# Binder design against a STAS/SEC14 domain-containing protein

Target, a STAS/SEC14 domain-containing protein: MTITQSDRSTGDILGFVVSGDVTKADYEVLTPAVEAAVEEHGEVKLMLDLTDFRWEKVGAWGADLRFGHEFHEKVARMAIVGHKKWEEGLAHLASPFYAREAAYFEDEDAAWAWLRS

Starting minibinder: SEDEAQEAEARELARRPGDEARRYVAFLLAIVLLMARYEGDSPEAREDVEEGLRFLRAFSRILAQ

Predicted structure:
Amino acid sequence: MTITQSDRSTGDILGFVVSGDVTKADYEVLTPAVEAAVEEHGEVKLMLDLTDFRWEKVGAWGADLRFGHEFHEKVARMAIVGHKKWEEGLAHLASPFYAREAAYFEDEDAAWAWLRS
Amino acid sequence: SEDEAQEAEARELARRPGDEARRYVAFLLAIVLLMARYEGDSPEAREDVEEGLRFLRAFSRILAQ
Repeated sequence: MTITQSDRSTGDILGFVVSGDVTKADYEVLTPAVEAAVEEHGEVKLMLDLTDFRWEKVGAWGADLRFGHEFHEKVARMAIVGHKKWEEGLAHLASPFYAREAAYFEDEDAAWAWLRS
Repeated sequence: SEDEAQEAEARELARRPGDEARRYVAFLLAIVLLMARYEGDSPEAREDVEEGLRFLRAFSRILAQ
């Protein structure tokens, strides 16, 4: 399992830990969790911990883009936690596709504080 | 096959309205090129870049139809 929900998830703020290579099947974890939270709260905030993330396989890109299309207006903030320069670039480009606002952090606690603010 | 699976995903994505699909192509291309710039000498990263570019070429061809 390369996507798991964080124990720090609370209320309308959902955290996910992403490790290794993301495949289409990983969206079977992510999509229902976000859908349920959007149904309950109307809008959500997401924390994505990419510190152990490697890459998303092309076979997952359909599910990824469907996720963005369905939810981007429902995700008020997306915090991306990582350490790689290209992931920082991803965070700067992500907003039109995945959230109203996206930001990059190397410190997970700072990411959570931003999402609560 | 992997090529057939990639083409099926590209066709599904191309059913999206208007310029939305083209913006996704541009976004995905930017991400592939960023990963290539920062990790591109790894054989595994190079294979992922090539696979990503192959998918985006197929997707772009479908959008041009």

All structures and binding outcomes here are computed predictions, not measurements.

## Binder helix 3 and target residues 54 to 61

Trial 1 makes the change p.Phe55Tyr, and computed binding stays about level. Either ring at binder position 55 rests against target Val58 and Trp61, and the added hydroxyl finds no partner on the target. The starting design remains the parent, the best design so far and the basis for the next trial.

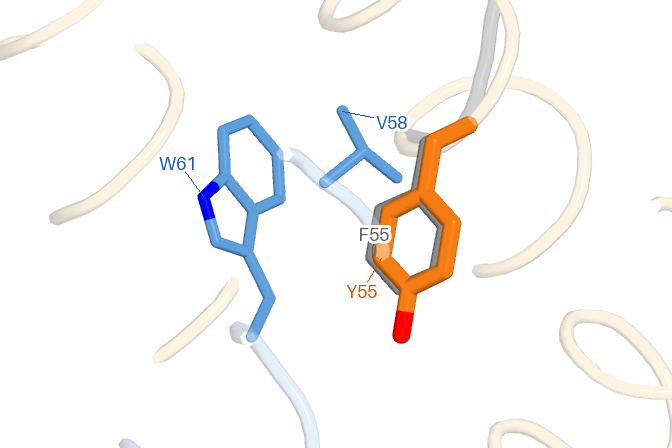
The change p.Phe55Tyr beside target Val58 and Trp61, with the old side chain in gray, the new one in orange and target residues in blue. Each close-up shows one of several predicted models, with close polar atoms joined by dashes; the discussion ignores those that don't recur across predictions.

Trial 2, p.Ala45Met, is strongly disfavored by the calculation. Binder Ala45 only grazes target Arg54, and with methionine there the binder cannot be placed reliably. The site may lack room for a long side chain, but there are no trustworthy new contacts to confirm this.

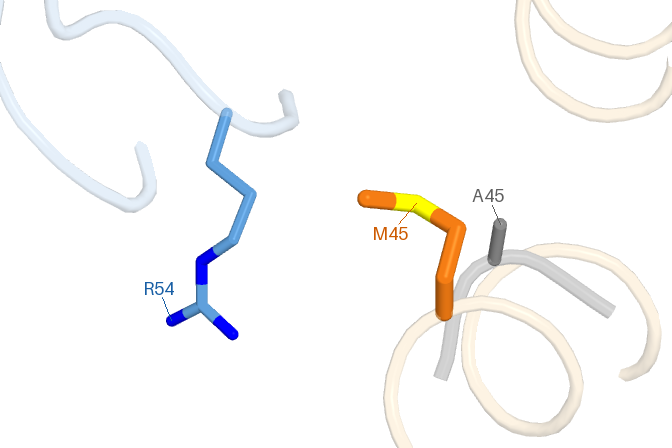
The change p.Ala45Met near target Arg54.

In trial 3, p.Glu51Val ranks far lower than the parent. Valine keeps the glutamate's contact with target Val58, while binder Glu44 loses its salt bridge to target Arg54 and its closeness to target Asp21. Beta-branched valine is a poorer helix former and may disturb helix 3; the local contacts alone do not explain so large a drop.

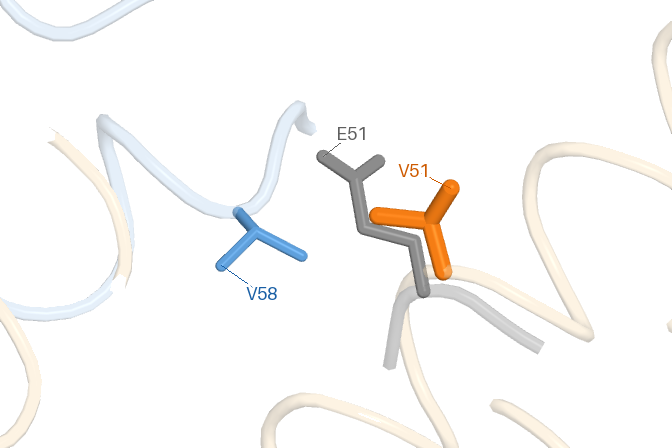
The change p.Glu51Val beside target Val58.

## Binder helix 2, its neighbors and the target's aromatic surface

Trial 4 introduces p.Met35Tyr, which is predicted to stabilize the complex. Like methionine, the tyrosine lies against target Trp55 and Trp86, but it also hydrogen-bonds to target Arg54. A ring with a polar tip plausibly suits this spot, where aromatic surface meets a charged residue. Binder Tyr35 is carried forward in the new parent.

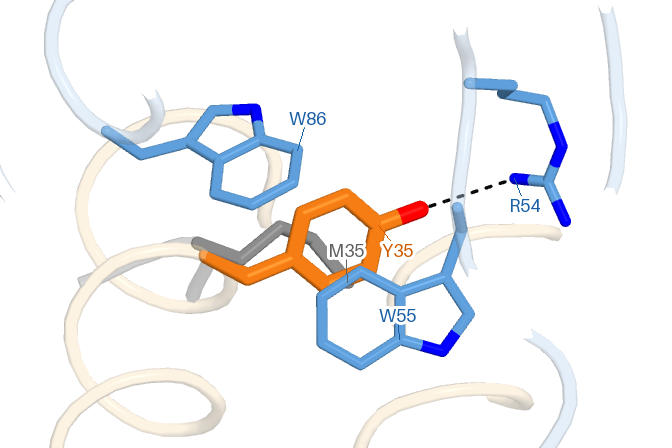
The change p.Met35Tyr among target Arg54, Trp55 and Trp86.

With p.Tyr35His in trial 5, computed binding goes down. Histidine retains target Trp55 but loses both Trp86 and the bond to Arg54, suggesting that the smaller ring cannot span the site. New hydrogen bonds from binder Tyr24 and Glu39 do not make up the difference.

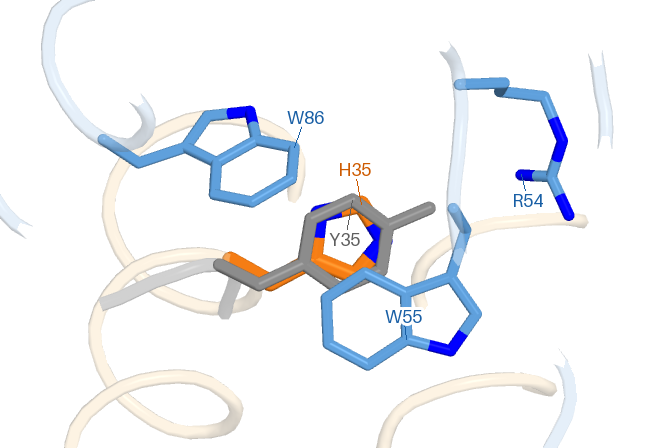
The change p.Tyr35His with target Arg54, Trp55 and Trp86.

Trial 6 combines p.Arg16Glu, p.Tyr35Arg, p.Tyr38Phe and p.Ala58Arg, and ranks about even with the parent, which is kept. Binder Arg35 still reaches target Trp55 and Trp86, though it trades the hydrogen bond for a like charge near target Arg54. Binder Phe38 keeps target Lys85 and Trp86, binder position 16 shifts from target His69 to Leu65, and binder Arg58 makes no lasting contact. Gains and losses could be cancelling.

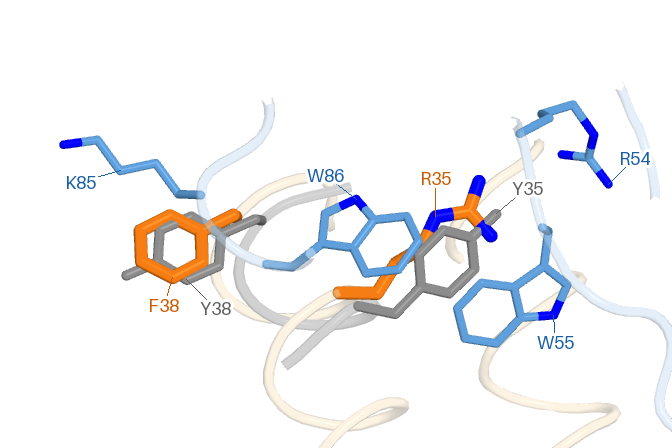
The changes p.Tyr35Arg and p.Tyr38Phe with target Arg54, Trp55, Lys85 and Trp86.

Trial 7 brings together p.Glu9Ser, p.Tyr24His, p.Phe27Arg and p.Glu51Ala, a set predicted to destabilize the complex. Binder Phe27 sits against target Leu93, Phe97 and Tyr98, whereas arginine only skims Leu93 and Pro96. Binder His24 keeps target Phe97 but gives up Leu65 and His69. Binder Ser9 loses the salt bridge to target Arg66, while binder Ala51 still meets target Val58. A charge facing a hydrophobic patch is a likely cost, though no change is isolated.

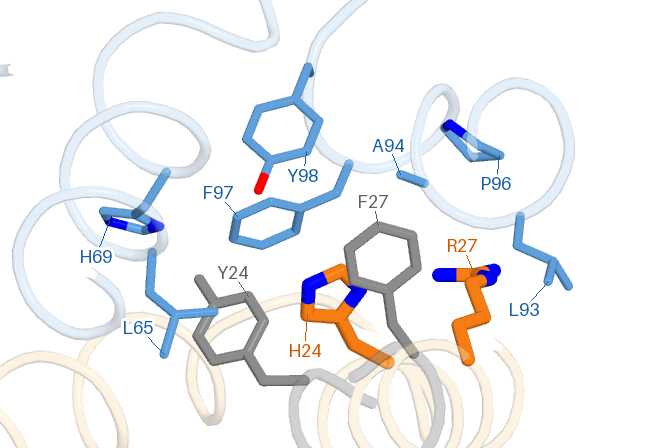
The changes p.Phe27Arg and p.Tyr24His near target Leu65, His69, Leu93, Phe97 and Tyr98.

The calculation in trial 8 takes p.Glu39Arg and ranks it lower. Both side chains touch target Trp86, but arginine also brings its positive charge up against target Lys84. Repulsion is a reasonable explanation.

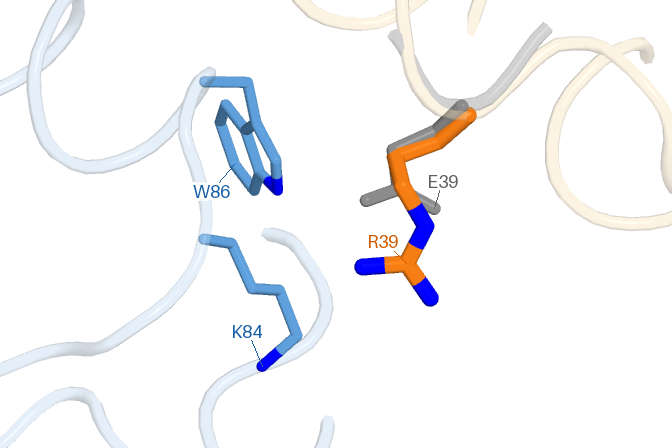
The change p.Glu39Arg beside target Lys84 and Trp86.

Trial 9 repeats p.Phe55Tyr on the parent carrying Tyr35, and the ranking hardly moves. Contacts with target Val58 and Trp61 persist, so the hydroxyl again appears tolerated without being useful. The parent keeps Phe55.

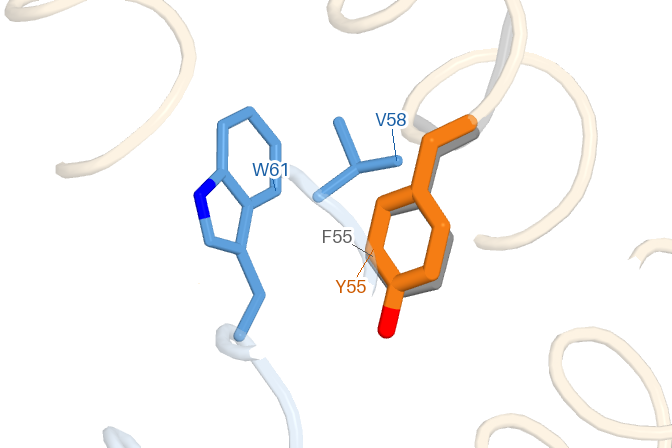
The change p.Phe55Tyr with target Val58 and Trp61.

Trial 10, p.Tyr35Trp, is disfavored. Tryptophan keeps target Trp55 and Trp86 and leans on target Arg54, with the hydrogen bond now going to that residue's backbone. These contacts do not explain the drop, although the bulkier ring may fit less comfortably than tyrosine.

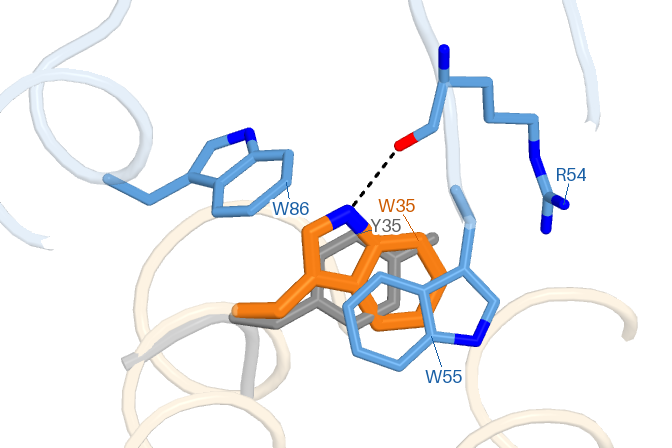
The change p.Tyr35Trp among target Arg54, Trp55 and Trp86.

In trial 11, p.Gln6Glu, p.Arg16Glu, p.Tyr38Phe and p.Phe55Tyr together leave computed binding essentially unchanged. Binder position 6 stays at the fringe near target Val58, and binder position 16 again exchanges target His69 for Leu65. The binder rings at 38 and 55 keep their partners, suggesting that the ring matters more than the hydroxyl. None of these changes is carried forward.

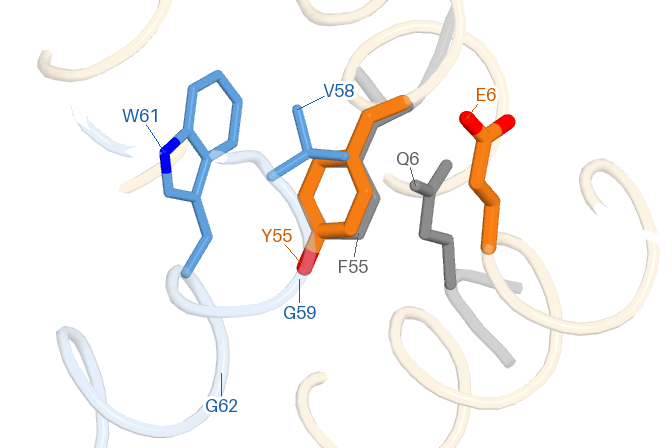
The changes p.Phe55Tyr and p.Gln6Glu near target Val58, Gly59, Trp61 and Gly62.

Trial 12 applies p.Leu34Ala, p.Tyr38Gln, p.Ala45Leu and p.Gly52Ala, and computed binding falls sharply. Binder Ala34 and Gln38 still touch target Trp86 but lose target Gly89 and Lys85, respectively, and binder Glu39 comes away from Trp86. Binder Ala52 meets target Trp61, while binder Leu45 has no stable partner. Thinner packing around target Trp86 could be responsible, as could added bulk at binder position 45, echoing trial 2.

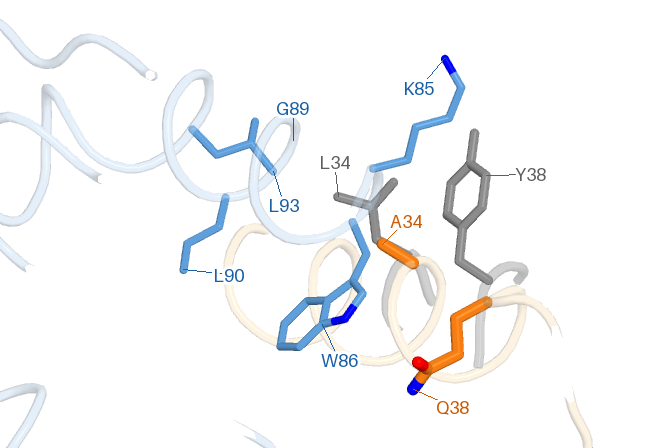
The changes p.Leu34Ala and p.Tyr38Gln near target Lys85, Trp86 and Gly89.

Trial 13 makes p.Arg16Ser, p.Arg23Leu, p.Tyr24Arg and p.Asp48Phe, and ranks far lower. No dependable binding arrangement emerges. In the parent, Asp48 forms salt bridges with target Arg54 and Lys57, Tyr24 engages target Leu65, His69 and Phe97, and Arg16 and Arg23 touch target His69 and Phe97, respectively. Losing the acid or the ring could be costly, but their effects cannot be separated here.

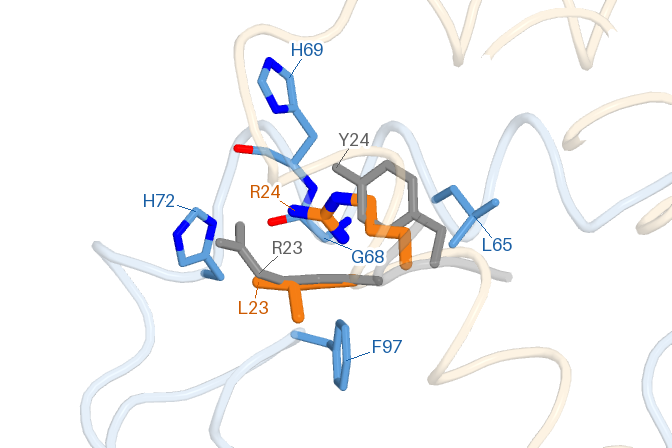
The changes p.Tyr24Arg and p.Arg23Leu near target Leu65, His69 and Phe97.

In trial 14, the combination of p.Glu9Asp, p.Arg16Glu, p.Arg23Gln and p.Ile31Phe is disfavored. Binder Phe31 keeps isoleucine's partners, target Trp55 and Leu90, and adds Glu56, Trp61 and Trp86, but binder Leu34 loses target Trp86. The salt bridge from binder position 9 moves from target Arg66 to Lys24. Binder Glu16 hydrogen-bonds to target His69, and binder Gln23 retains target Phe97. The new ring may crowd its neighbors, so broader contact need not mean a better fit.

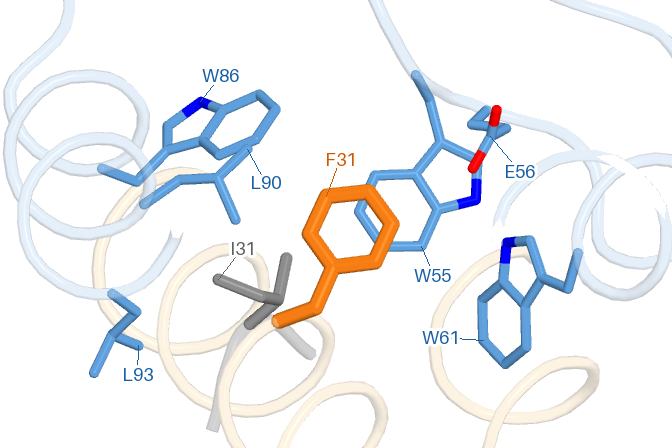
The change p.Ile31Phe among target Trp55, Glu56, Trp61, Trp86 and Leu90.

## Around target Leu65 and His69

Trial 15 introduces p.Pro17Phe, and computed binding goes up by a wide margin. The proline in binder helix 1 has no consistent target contact, whereas phenylalanine lies across target Leu65, Arg66 and His69. Binder Glu20 also settles against target Leu65 and His69, and binder Tyr24 gains a hydrogen bond to the backbone of target Trp61. Covering this surface probably helps, and removing proline may also relax the backbone. This design becomes the parent.

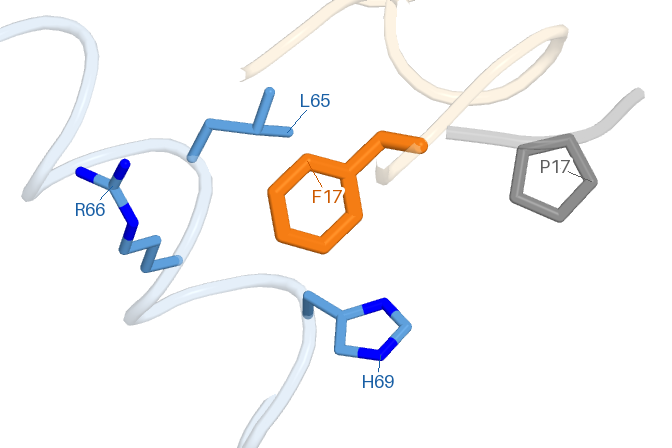
The change p.Pro17Phe with target Leu65, Arg66 and His69, the old binder overlaid on the new pose.

Trial 16, p.Tyr24Gly, is predicted to destabilize the complex severely. Binder Tyr24 nestles among target Trp61, Asp64, Leu65 and Phe97, hydrogen-bonding to Asp64 and the Trp61 backbone. Glycine only brushes target Leu65 and Phe97, and binder Leu13, Phe17 and Glu20 all lose Leu65, which meets binder Leu28 and Phe59 instead. The tyrosine appears to organize this region, and glycine may also weaken the helix.

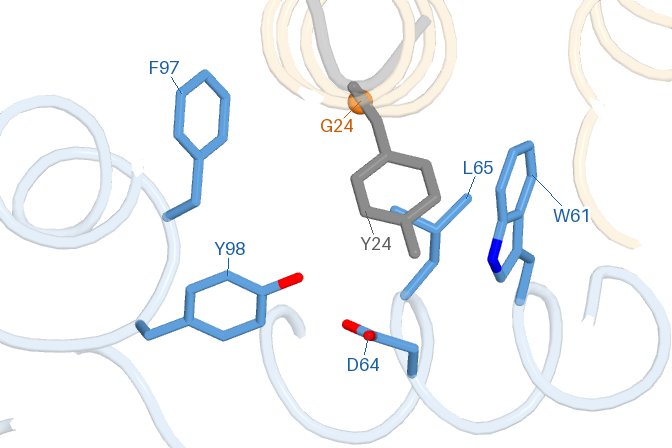
The change p.Tyr24Gly among target Trp61, Asp64, Leu65 and Phe97.

## The target's charged rim and the Leu93 patch

With p.Glu44Trp, trial 17 ranks far below the parent. Tryptophan gives up the salt bridge to target Arg54, bonds to its backbone instead, and reaches target Trp55 and Trp86. Binder Ile31 meanwhile loses target Trp55. The large ring may intrude on a surface that binder helix 2 already occupies.

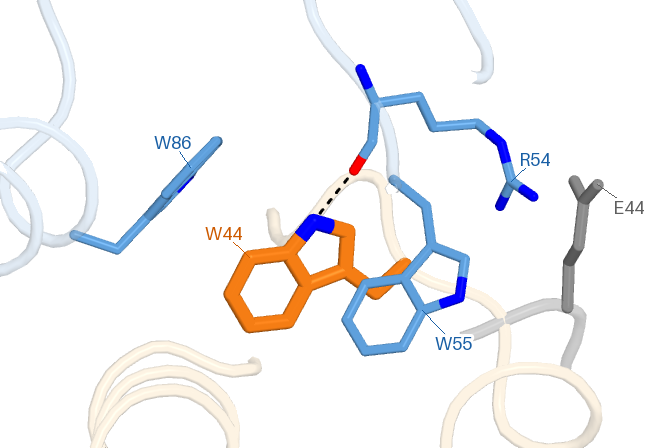
The change p.Glu44Trp with target Arg54, Trp55 and Trp86, the old binder overlaid on the new pose.

Trial 18 combines p.Glu9Asp, p.Glu12Gln, p.Leu13Asp and p.Phe27Ile, and is heavily disfavored. Binder Ile27 contacts target Ala94 in place of Leu93, Phe97 and Tyr98. Binder Asp13 loses target Gly62 but forms a salt bridge with target Arg66, which binder positions 9 and 12 no longer reach. Loss of hydrophobic cover at binder positions 13 and 27 is a plausible cause, with neither tested alone.

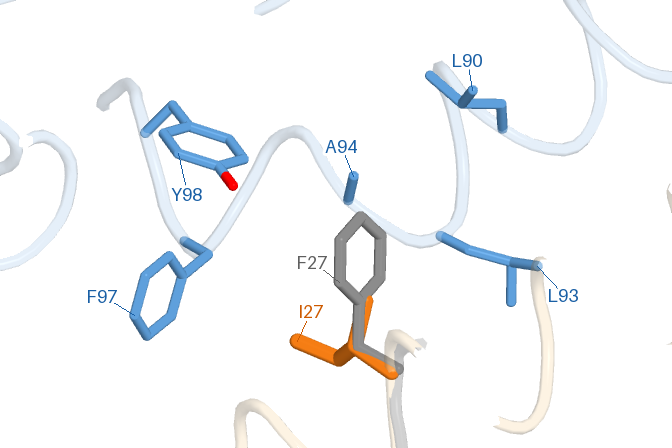
The change p.Phe27Ile near target Leu90, Leu93, Ala94, Phe97 and Tyr98.

Trial 19 combines p.Gln6Asn, p.Leu28Arg, p.Ala30Arg and p.Glu44Arg, and is favored by the calculation. Binder Arg28 preserves leucine's contact with target Trp61 and adds salt bridges to target Glu56 and Asp64, a good chemical match for a long chain with a positive tip. Binder Arg30 rests more fully on target Leu93 than alanine does, while binder Asn6 loosens from target Val58. Binder Arg44 still touches target Arg54, now as a like charge, and binder Glu51 gains a salt bridge to target Lys57. The new ion pairs may outweigh the lost one, but credit belongs to the set, and all four changes are carried forward.

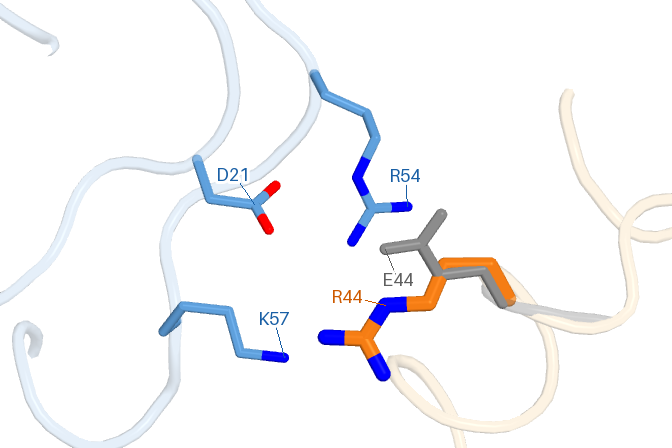
The change p.Glu44Arg near target Asp21, Arg54 and Lys57.

## The whole interface

The design from trial 19 is the best overall and ranks far above the start, with a confidently predicted interface. It carries p.Gln6Asn, p.Pro17Phe, p.Leu28Arg, p.Ala30Arg, p.Met35Tyr and p.Glu44Arg.

Final sequence: SEDEANEAEARELARRFGDEARRYVAFRLRIVLLYARYEGDSPRAREDVEEGLRFLRAFSRILAQ

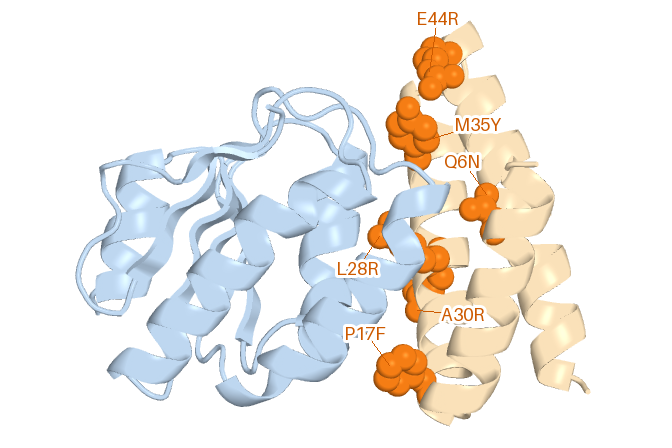
The final complex, with the target in pale blue, the binder in pale orange and side chains that differ from the start as orange spheres.

The predictions favor a binder whose helix 2 lays aromatic and aliphatic side chains along the target's hydrophobic surface. Single changes give the clearest support to three binder rings: Phe17 at the end of helix 1 over target Leu65, Arg66 and His69; Tyr24 among target Trp61, Asp64 and Phe97; and Tyr35 spanning target Trp55 and Trp86 while bonding to Arg54. Combined changes suggest, less directly, keeping binder Leu13, Phe27, Ile31 and Leu34. Either phenylalanine or tyrosine appears acceptable at binder positions 38 and 55.

Around this core, the favored design mostly pairs opposite charges: binder Glu9 with target Arg66, binder Arg28 with target Glu56 and Asp64, binder Asp48 with target Arg54 and Lys57, and binder Glu51 with target Lys57. Binder position 44 is an exception, accepting arginine within a favored set.

On the binder, the predictions argue against glycine at 24, histidine or tryptophan at 35, arginine at 39, tryptophan at 44, a large side chain at 45 and valine at 51. Added bulk is most clearly favored where it covers open target surface, and tends to be disfavored where it displaces a neighbor's contacts.